Mutating an antibody Fv against an HTH cro/C1-type domain-containing protein

Target sequence: MSTQHQKWNELVKQKMAERNWNNADLAQTIGFKRTSSVITELFNIGKGSDDLKLKISKKLGISESWEKFEE

Starting Fv, numbered sequentially along each chain: VH: DVQLQESGPGLVKPSQSLSLTCTVTGYSSKGYSNWNWIRQFPGNELEWMGYISSLGKTKYNPSLKSRISITRDTSKNQFFLQLNPVTTEDTATYYCARHDYNTDMLDYWGQGTLVTVSA VL: DIKMTQSPSLMSASPGEKVTMTCSASSSIDDIYWYQQKPRSSPKPWIYLTSRLASGVPARFSGSGSGTSYSLTISSMEAEDAATYYCQQAVEYPYTFGAGTKLEIK

All structures and binding effects here are computed, not measured.

1. Does heavy-chain Y32F damage binding? This CDR-H1 tyrosine rests against target Q14 and A17. It does; predicted binding suffers. The mutant cannot be placed reliably on the target, so its contacts are unknown. Phenylalanine lacks only the hydroxyl, which suggests that group matters here.

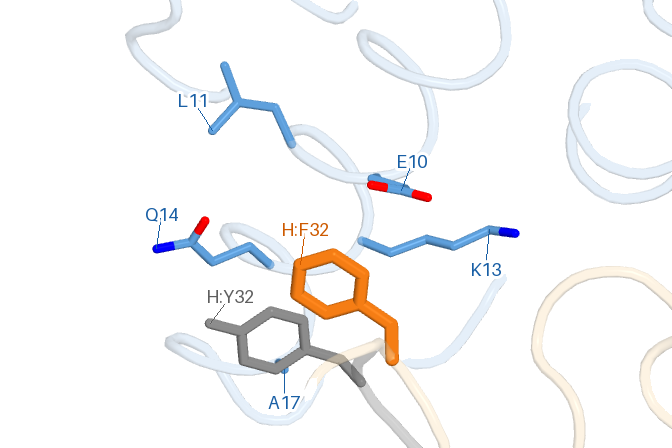
Heavy-chain Y32F near target K13, Q14 and A17, with the old side chain gray, the new one orange and target residues blue. Each close-up shows one of several predicted models, with close polar atoms joined by dashes; the text goes by what most predictions agree on, which may be fewer bonds.

2. Is the heavy-chain K59R and D104Q mutant likely to gain or lose affinity? K59, in CDR-H2, grazes target N20, while D104, in CDR-H3, hydrogen-bonds to target T40. It is predicted to lose affinity. No dependable binding arrangement emerges, and the cost of enlarging one side chain cannot be separated from that of neutralizing the other.

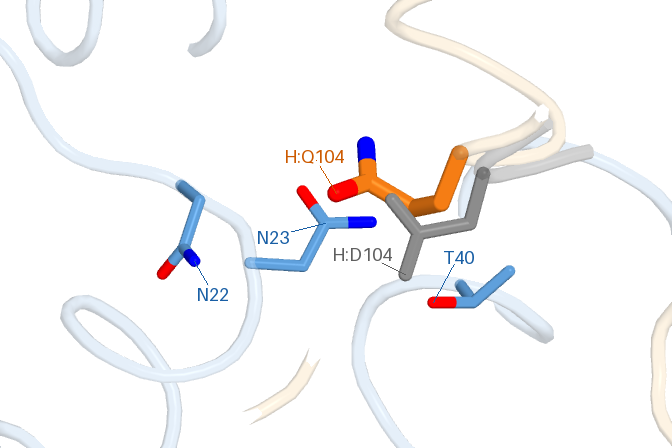
Heavy-chain D104Q near target N22, N23 and T40.

3. Is heavy-chain K57P an upgrade over the parent sequence? This CDR-H2 lysine lies against target N20. No, it is a predicted downgrade, and its position on the target is uncertain. Proline removes the long side chain and restricts the backbone, which might distort the loop around N20.

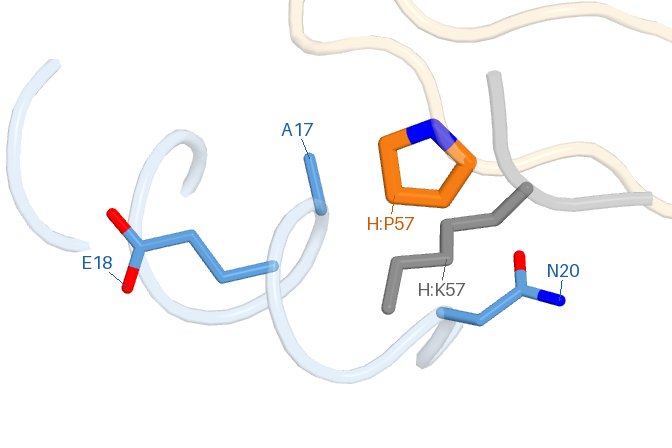
Heavy-chain K57P near target A17, E18 and N20.

4. Do heavy-chain Y32F and D104Q together make the binder stickier? The tyrosine touches target Q14 and A17, and the aspartate hydrogen-bonds to target T40. No, the model makes it less sticky, with no trustworthy complex. Y32F was already unfavorable alone, and adding D104Q does not rescue it.

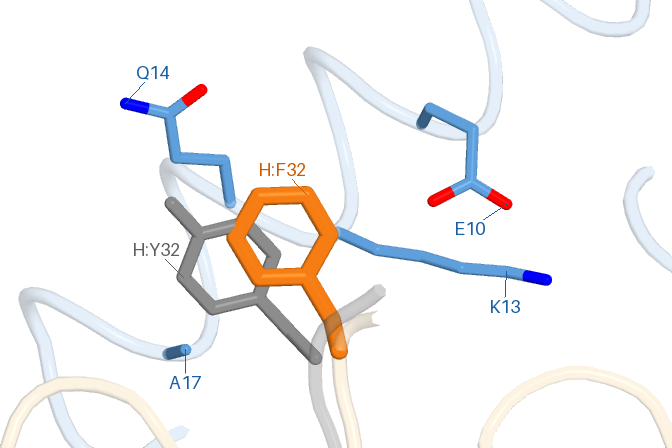
Heavy-chain Y32F beside target E10, K13, Q14 and A17.

5. What consequence do light-chain Y48H and L49Y have for binding? Framework Y48 brushes target N44, and L49, in CDR-L2, sits against target T40. Predicted binding becomes weaker, and the model does not settle on an interface. A tyrosine at 49 might crowd the target helix, but either mutation could be responsible.

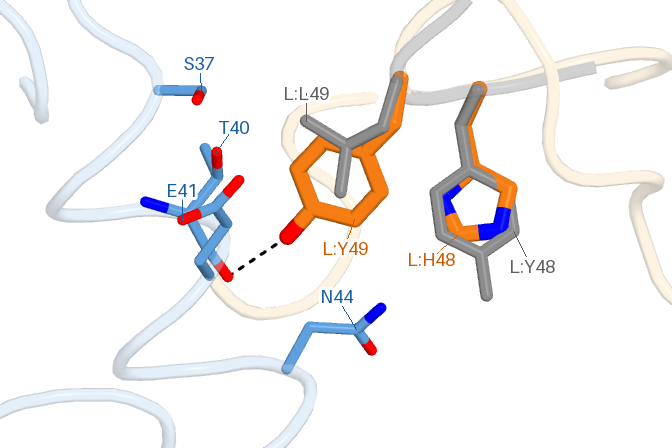
Light-chain Y48H and L49Y near target S37, T40, E41 and N44.

6. Is heavy-chain D104H an improvement or a regression? The aspartate it replaces hydrogen-bonds to target T40. It is a predicted regression, with no reliable contacts to inspect. Histidine can also hydrogen-bond, but it is bulkier and lacks the negative charge, so the site may need a compact carboxylate.

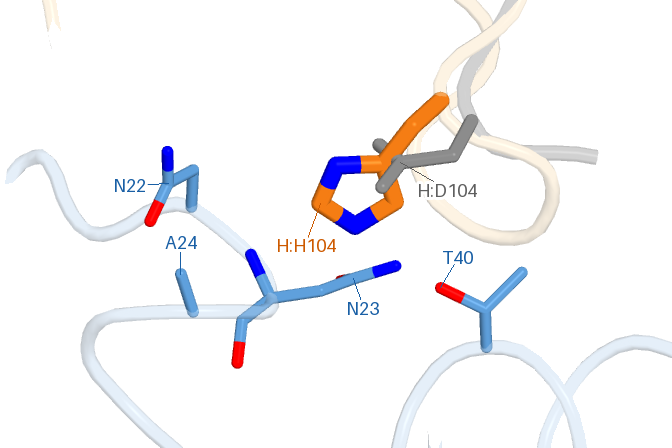
Heavy-chain D104H laid onto the parent's pose, near target N22, N23, A24 and T40.

7. Do heavy-chain Y32H and T58R damage binding? Y32 leans on target Q14 and A17, while T58, in CDR-H2, hydrogen-bonds through its backbone to target N20. They do; computed binding suffers, and the docking is uncertain. Arginine could in principle keep a backbone bond, and histidine covers less surface than tyrosine, but neither mutation is tested alone.

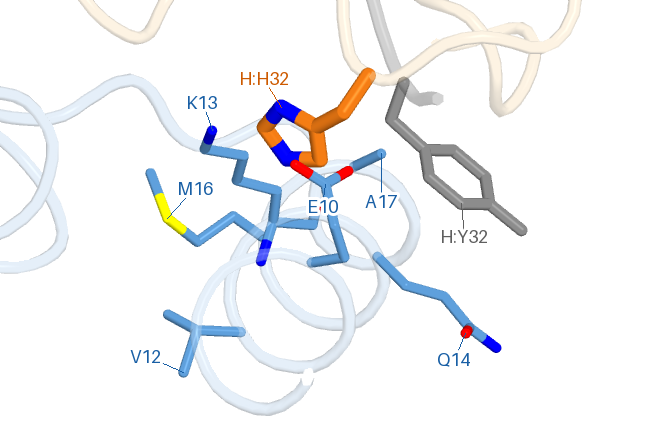
Heavy-chain Y32H laid onto the parent's pose, near target K13, Q14 and A17.

8. Is light-chain Y48E likely to gain or lose affinity? The framework tyrosine makes only glancing contact with target N44. It is expected to lose affinity, and no convincing complex forms in the model. A charged side chain may be a poor substitute for a ring that probably helps support the neighboring loops.

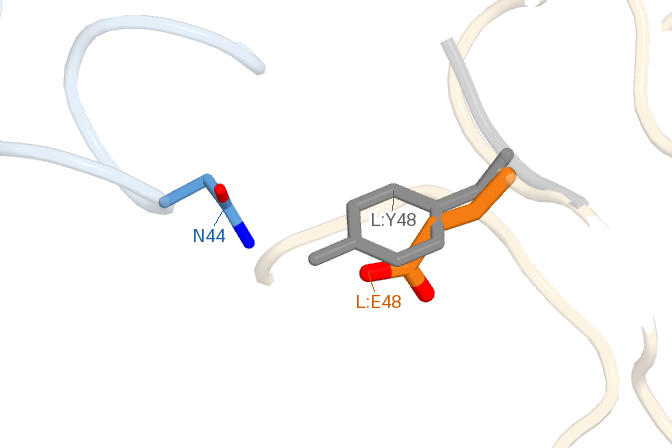
Light-chain Y48E laid onto the parent's pose, near target N44.

9. Is light-chain Y48I an upgrade over the parent sequence? The tyrosine, again, only skims target N44. Yes, it is a large predicted upgrade, and this mutant becomes the parent sequence. Isoleucine hardly reaches N44 either, but light-chain R52 gains a hydrogen bond to it. The benefit may be indirect, with a smaller nonpolar residue letting CDR-L2 sit better where glutamate does not.

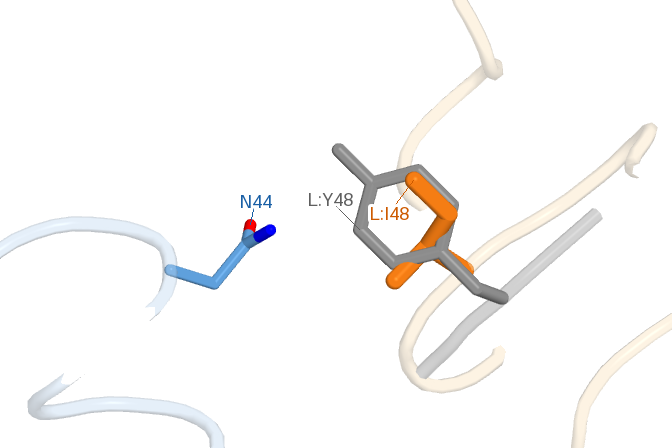
Light-chain Y48I beside target N44.

10. Do heavy-chain Y32F and D104Q make this new parent stickier? Y32 still contacts target Q14 and A17, and D104 now rests on target N23 and T40, hydrogen-bonding to the latter. No, the mutant is predicted to be far less sticky. Its placement is again unreliable, so light-chain I48 does not appear to compensate for the pair.

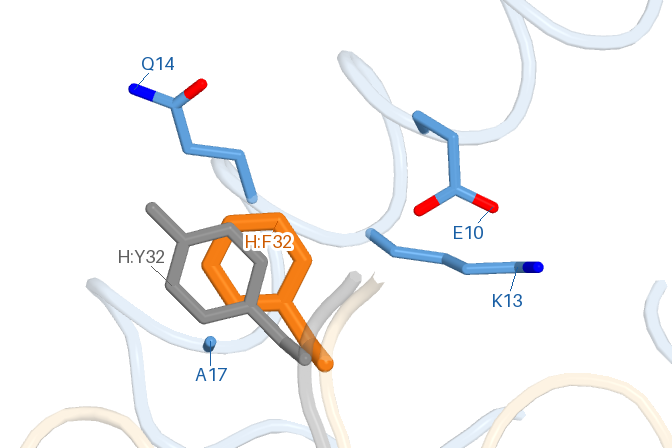
Heavy-chain Y32F laid onto the parent's pose, beside target E10, K13, Q14 and A17.

11. What consequence does heavy-chain S53N have for binding? This CDR-H2 serine makes no lasting contact with the target. Predicted binding becomes stronger, and the mutation is carried forward. Asparagine hydrogen-bonds to target N20 and the backbone of target A17, while heavy-chain Y32 gains contact with target K13. The amide probably reaches polar partners at the helix end that serine is too short to meet.

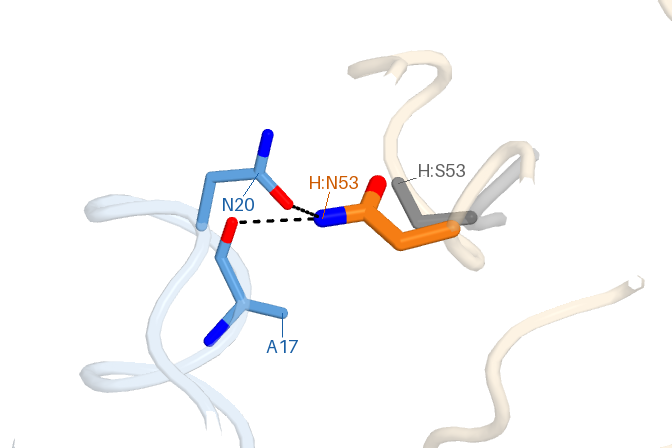
Heavy-chain S53N with target A17 and N20.

12. Is heavy-chain L55R an improvement or a regression? This CDR-H2 leucine lies against target A17 and E18. Neither; it is predicted to perform on par, and leucine stays. Arginine touches the same residues without forming a salt bridge to E18, so its hydrocarbon stem may simply stand in for leucine. Elsewhere, light-chain Y93 gains a hydrogen bond to target N22, and light-chain E92 loses a salt bridge with target R34.

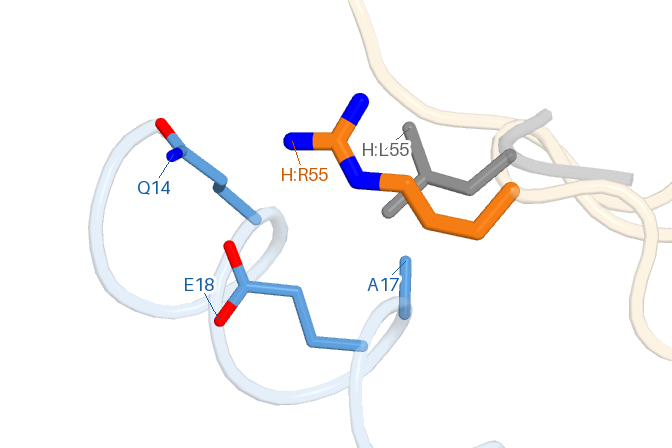
Heavy-chain L55R near target Q14, A17 and E18.

13. Do heavy-chain K30T and light-chain Y33W damage binding? K30, in CDR-H1, scarcely meets target E10, and Y33, in CDR-L1, grazes target S36. They don't; predicted binding improves, and both join the parent sequence. Threonine remains marginal, while tryptophan settles against S36. Light-chain D31 gains hydrogen bonds to the backbone of target S36 and S37, and light-chain R52 forms a salt bridge with target E41. The broader ring may seat the light chain better, though neither mutation can be credited alone.

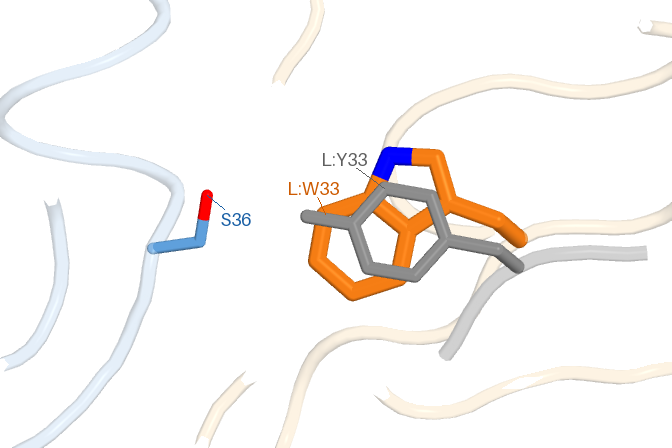
Light-chain Y33W beside target S36.

14. Is the heavy-chain N34L and N53T mutant likely to gain or lose affinity? N34, in CDR-H1, has no consistent target contact, while N53 hydrogen-bonds to target N20 and the A17 backbone. It is predicted to lose a great deal, so the parent stands. Leucine just brushes target N22, and threonine only skims A17 and N20. Other contacts shift: heavy-chain D104 trades its hydrogen bond to target S36 for one to T40, and light-chain D31 releases the S36 backbone. Threonine, like serine, may be too short, but N34L could share the blame.

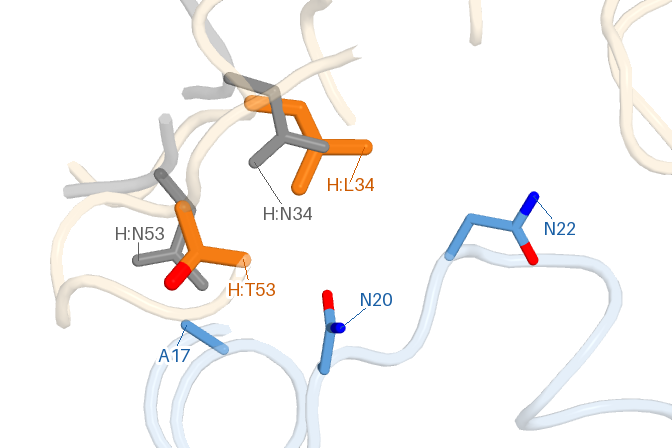
Heavy-chain N34L and N53T near target A17, N20 and N22.

15. Is light-chain D31E an upgrade over the parent sequence? This CDR-L1 aspartate rests on target S36 and hydrogen-bonds to the backbone of S36 and S37. No, it is a predicted downgrade. Glutamate keeps only faint contact with those serines, and heavy-chain Y101 loses touch with target F43. The charge is unchanged, so length is the likely problem: aspartate seems to fit the backbone groups at the start of this helix, which glutamate overshoots.

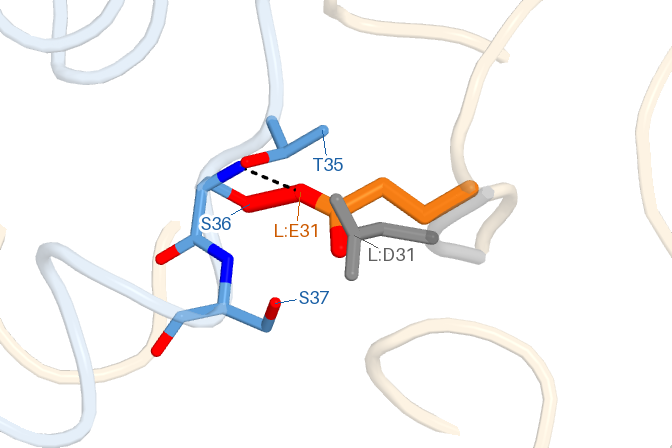
Light-chain D31E near target T35, S36 and S37.

16. Does heavy-chain D104Y make the binder stickier? The aspartate now touches target N23 and hydrogen-bonds to target S36. No, it is predicted to be much less sticky. Tyrosine lies against N23 and hydrogen-bonds to its backbone, but the S36 bond disappears. Light-chain D31 also loses its bonds to the target S36 and S37 backbone, and heavy-chain Y101 leaves target F43. As with histidine, a ring here probably disturbs a closely fitted polar site.

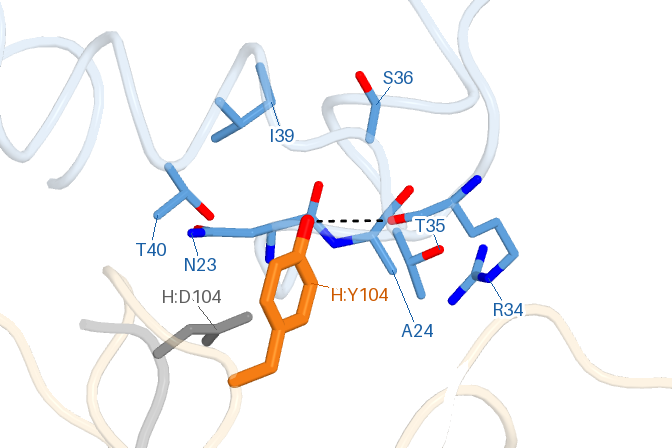
Heavy-chain D104Y near target N23, S36 and T40.

The best design is mutant 13, which carries heavy-chain K30T and S53N and light-chain Y33W and Y48I. It is predicted to bind far better than the start, with a confidently modelled interface.

Final sequence: VH: DVQLQESGPGLVKPSQSLSLTCTVTGYSSTGYSNWNWIRQFPGNELEWMGYINSLGKTKYNPSLKSRISITRDTSKNQFFLQLNPVTTEDTATYYCARHDYNTDMLDYWGQGTLVTVSA VL: DIKMTQSPSLMSASPGEKVTMTCSASSSIDDIWWYQQKPRSSPKPWIILTSRLASGVPARFSGSGSGTSYSLTISSMEAEDAATYYCQQAVEYPYTFGAGTKLEIK

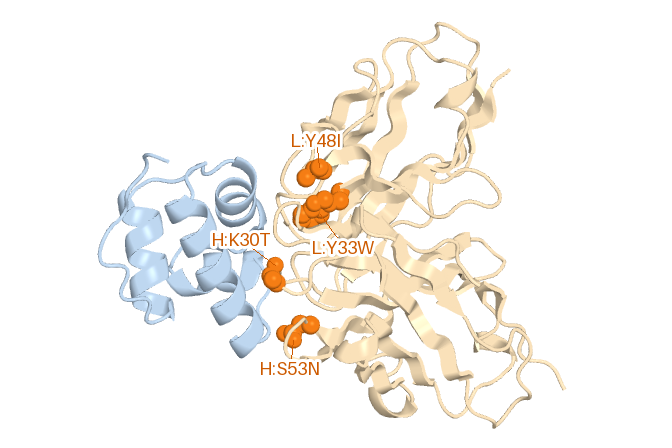
The final complex, with the target pale blue, the binder pale orange and the mutated side chains as orange spheres.

What does this target want from a binder? Along target K13 to N23, the predictions favor aromatic cover and well-placed hydrogen bonds. Heavy-chain Y32 and Y101 cover the helix around target K13, with Y101 also reaching target F43. Heavy-chain Y51, N53 and the T58 backbone converge on target N20, and the amide at 53 appears to supply the necessary reach. Heavy-chain 55 tolerates leucine or arginine.

Around target S36, the predictions favor short acidic side chains at light-chain 31 and heavy-chain 104, with light-chain W33 and L49 alongside. Salt bridges from light-chain D30 to target K33 and light-chain R52 to target E41 flank this patch. Light-chain 48 does best with isoleucine, despite hardly meeting the target.

The models argue against removing the hydroxyl of heavy-chain Y32, putting proline at heavy-chain 57 or a ring at heavy-chain 104, and using glutamate at light-chain 31 or 48. Even a conservative mutation can be costly where a polar group already fits.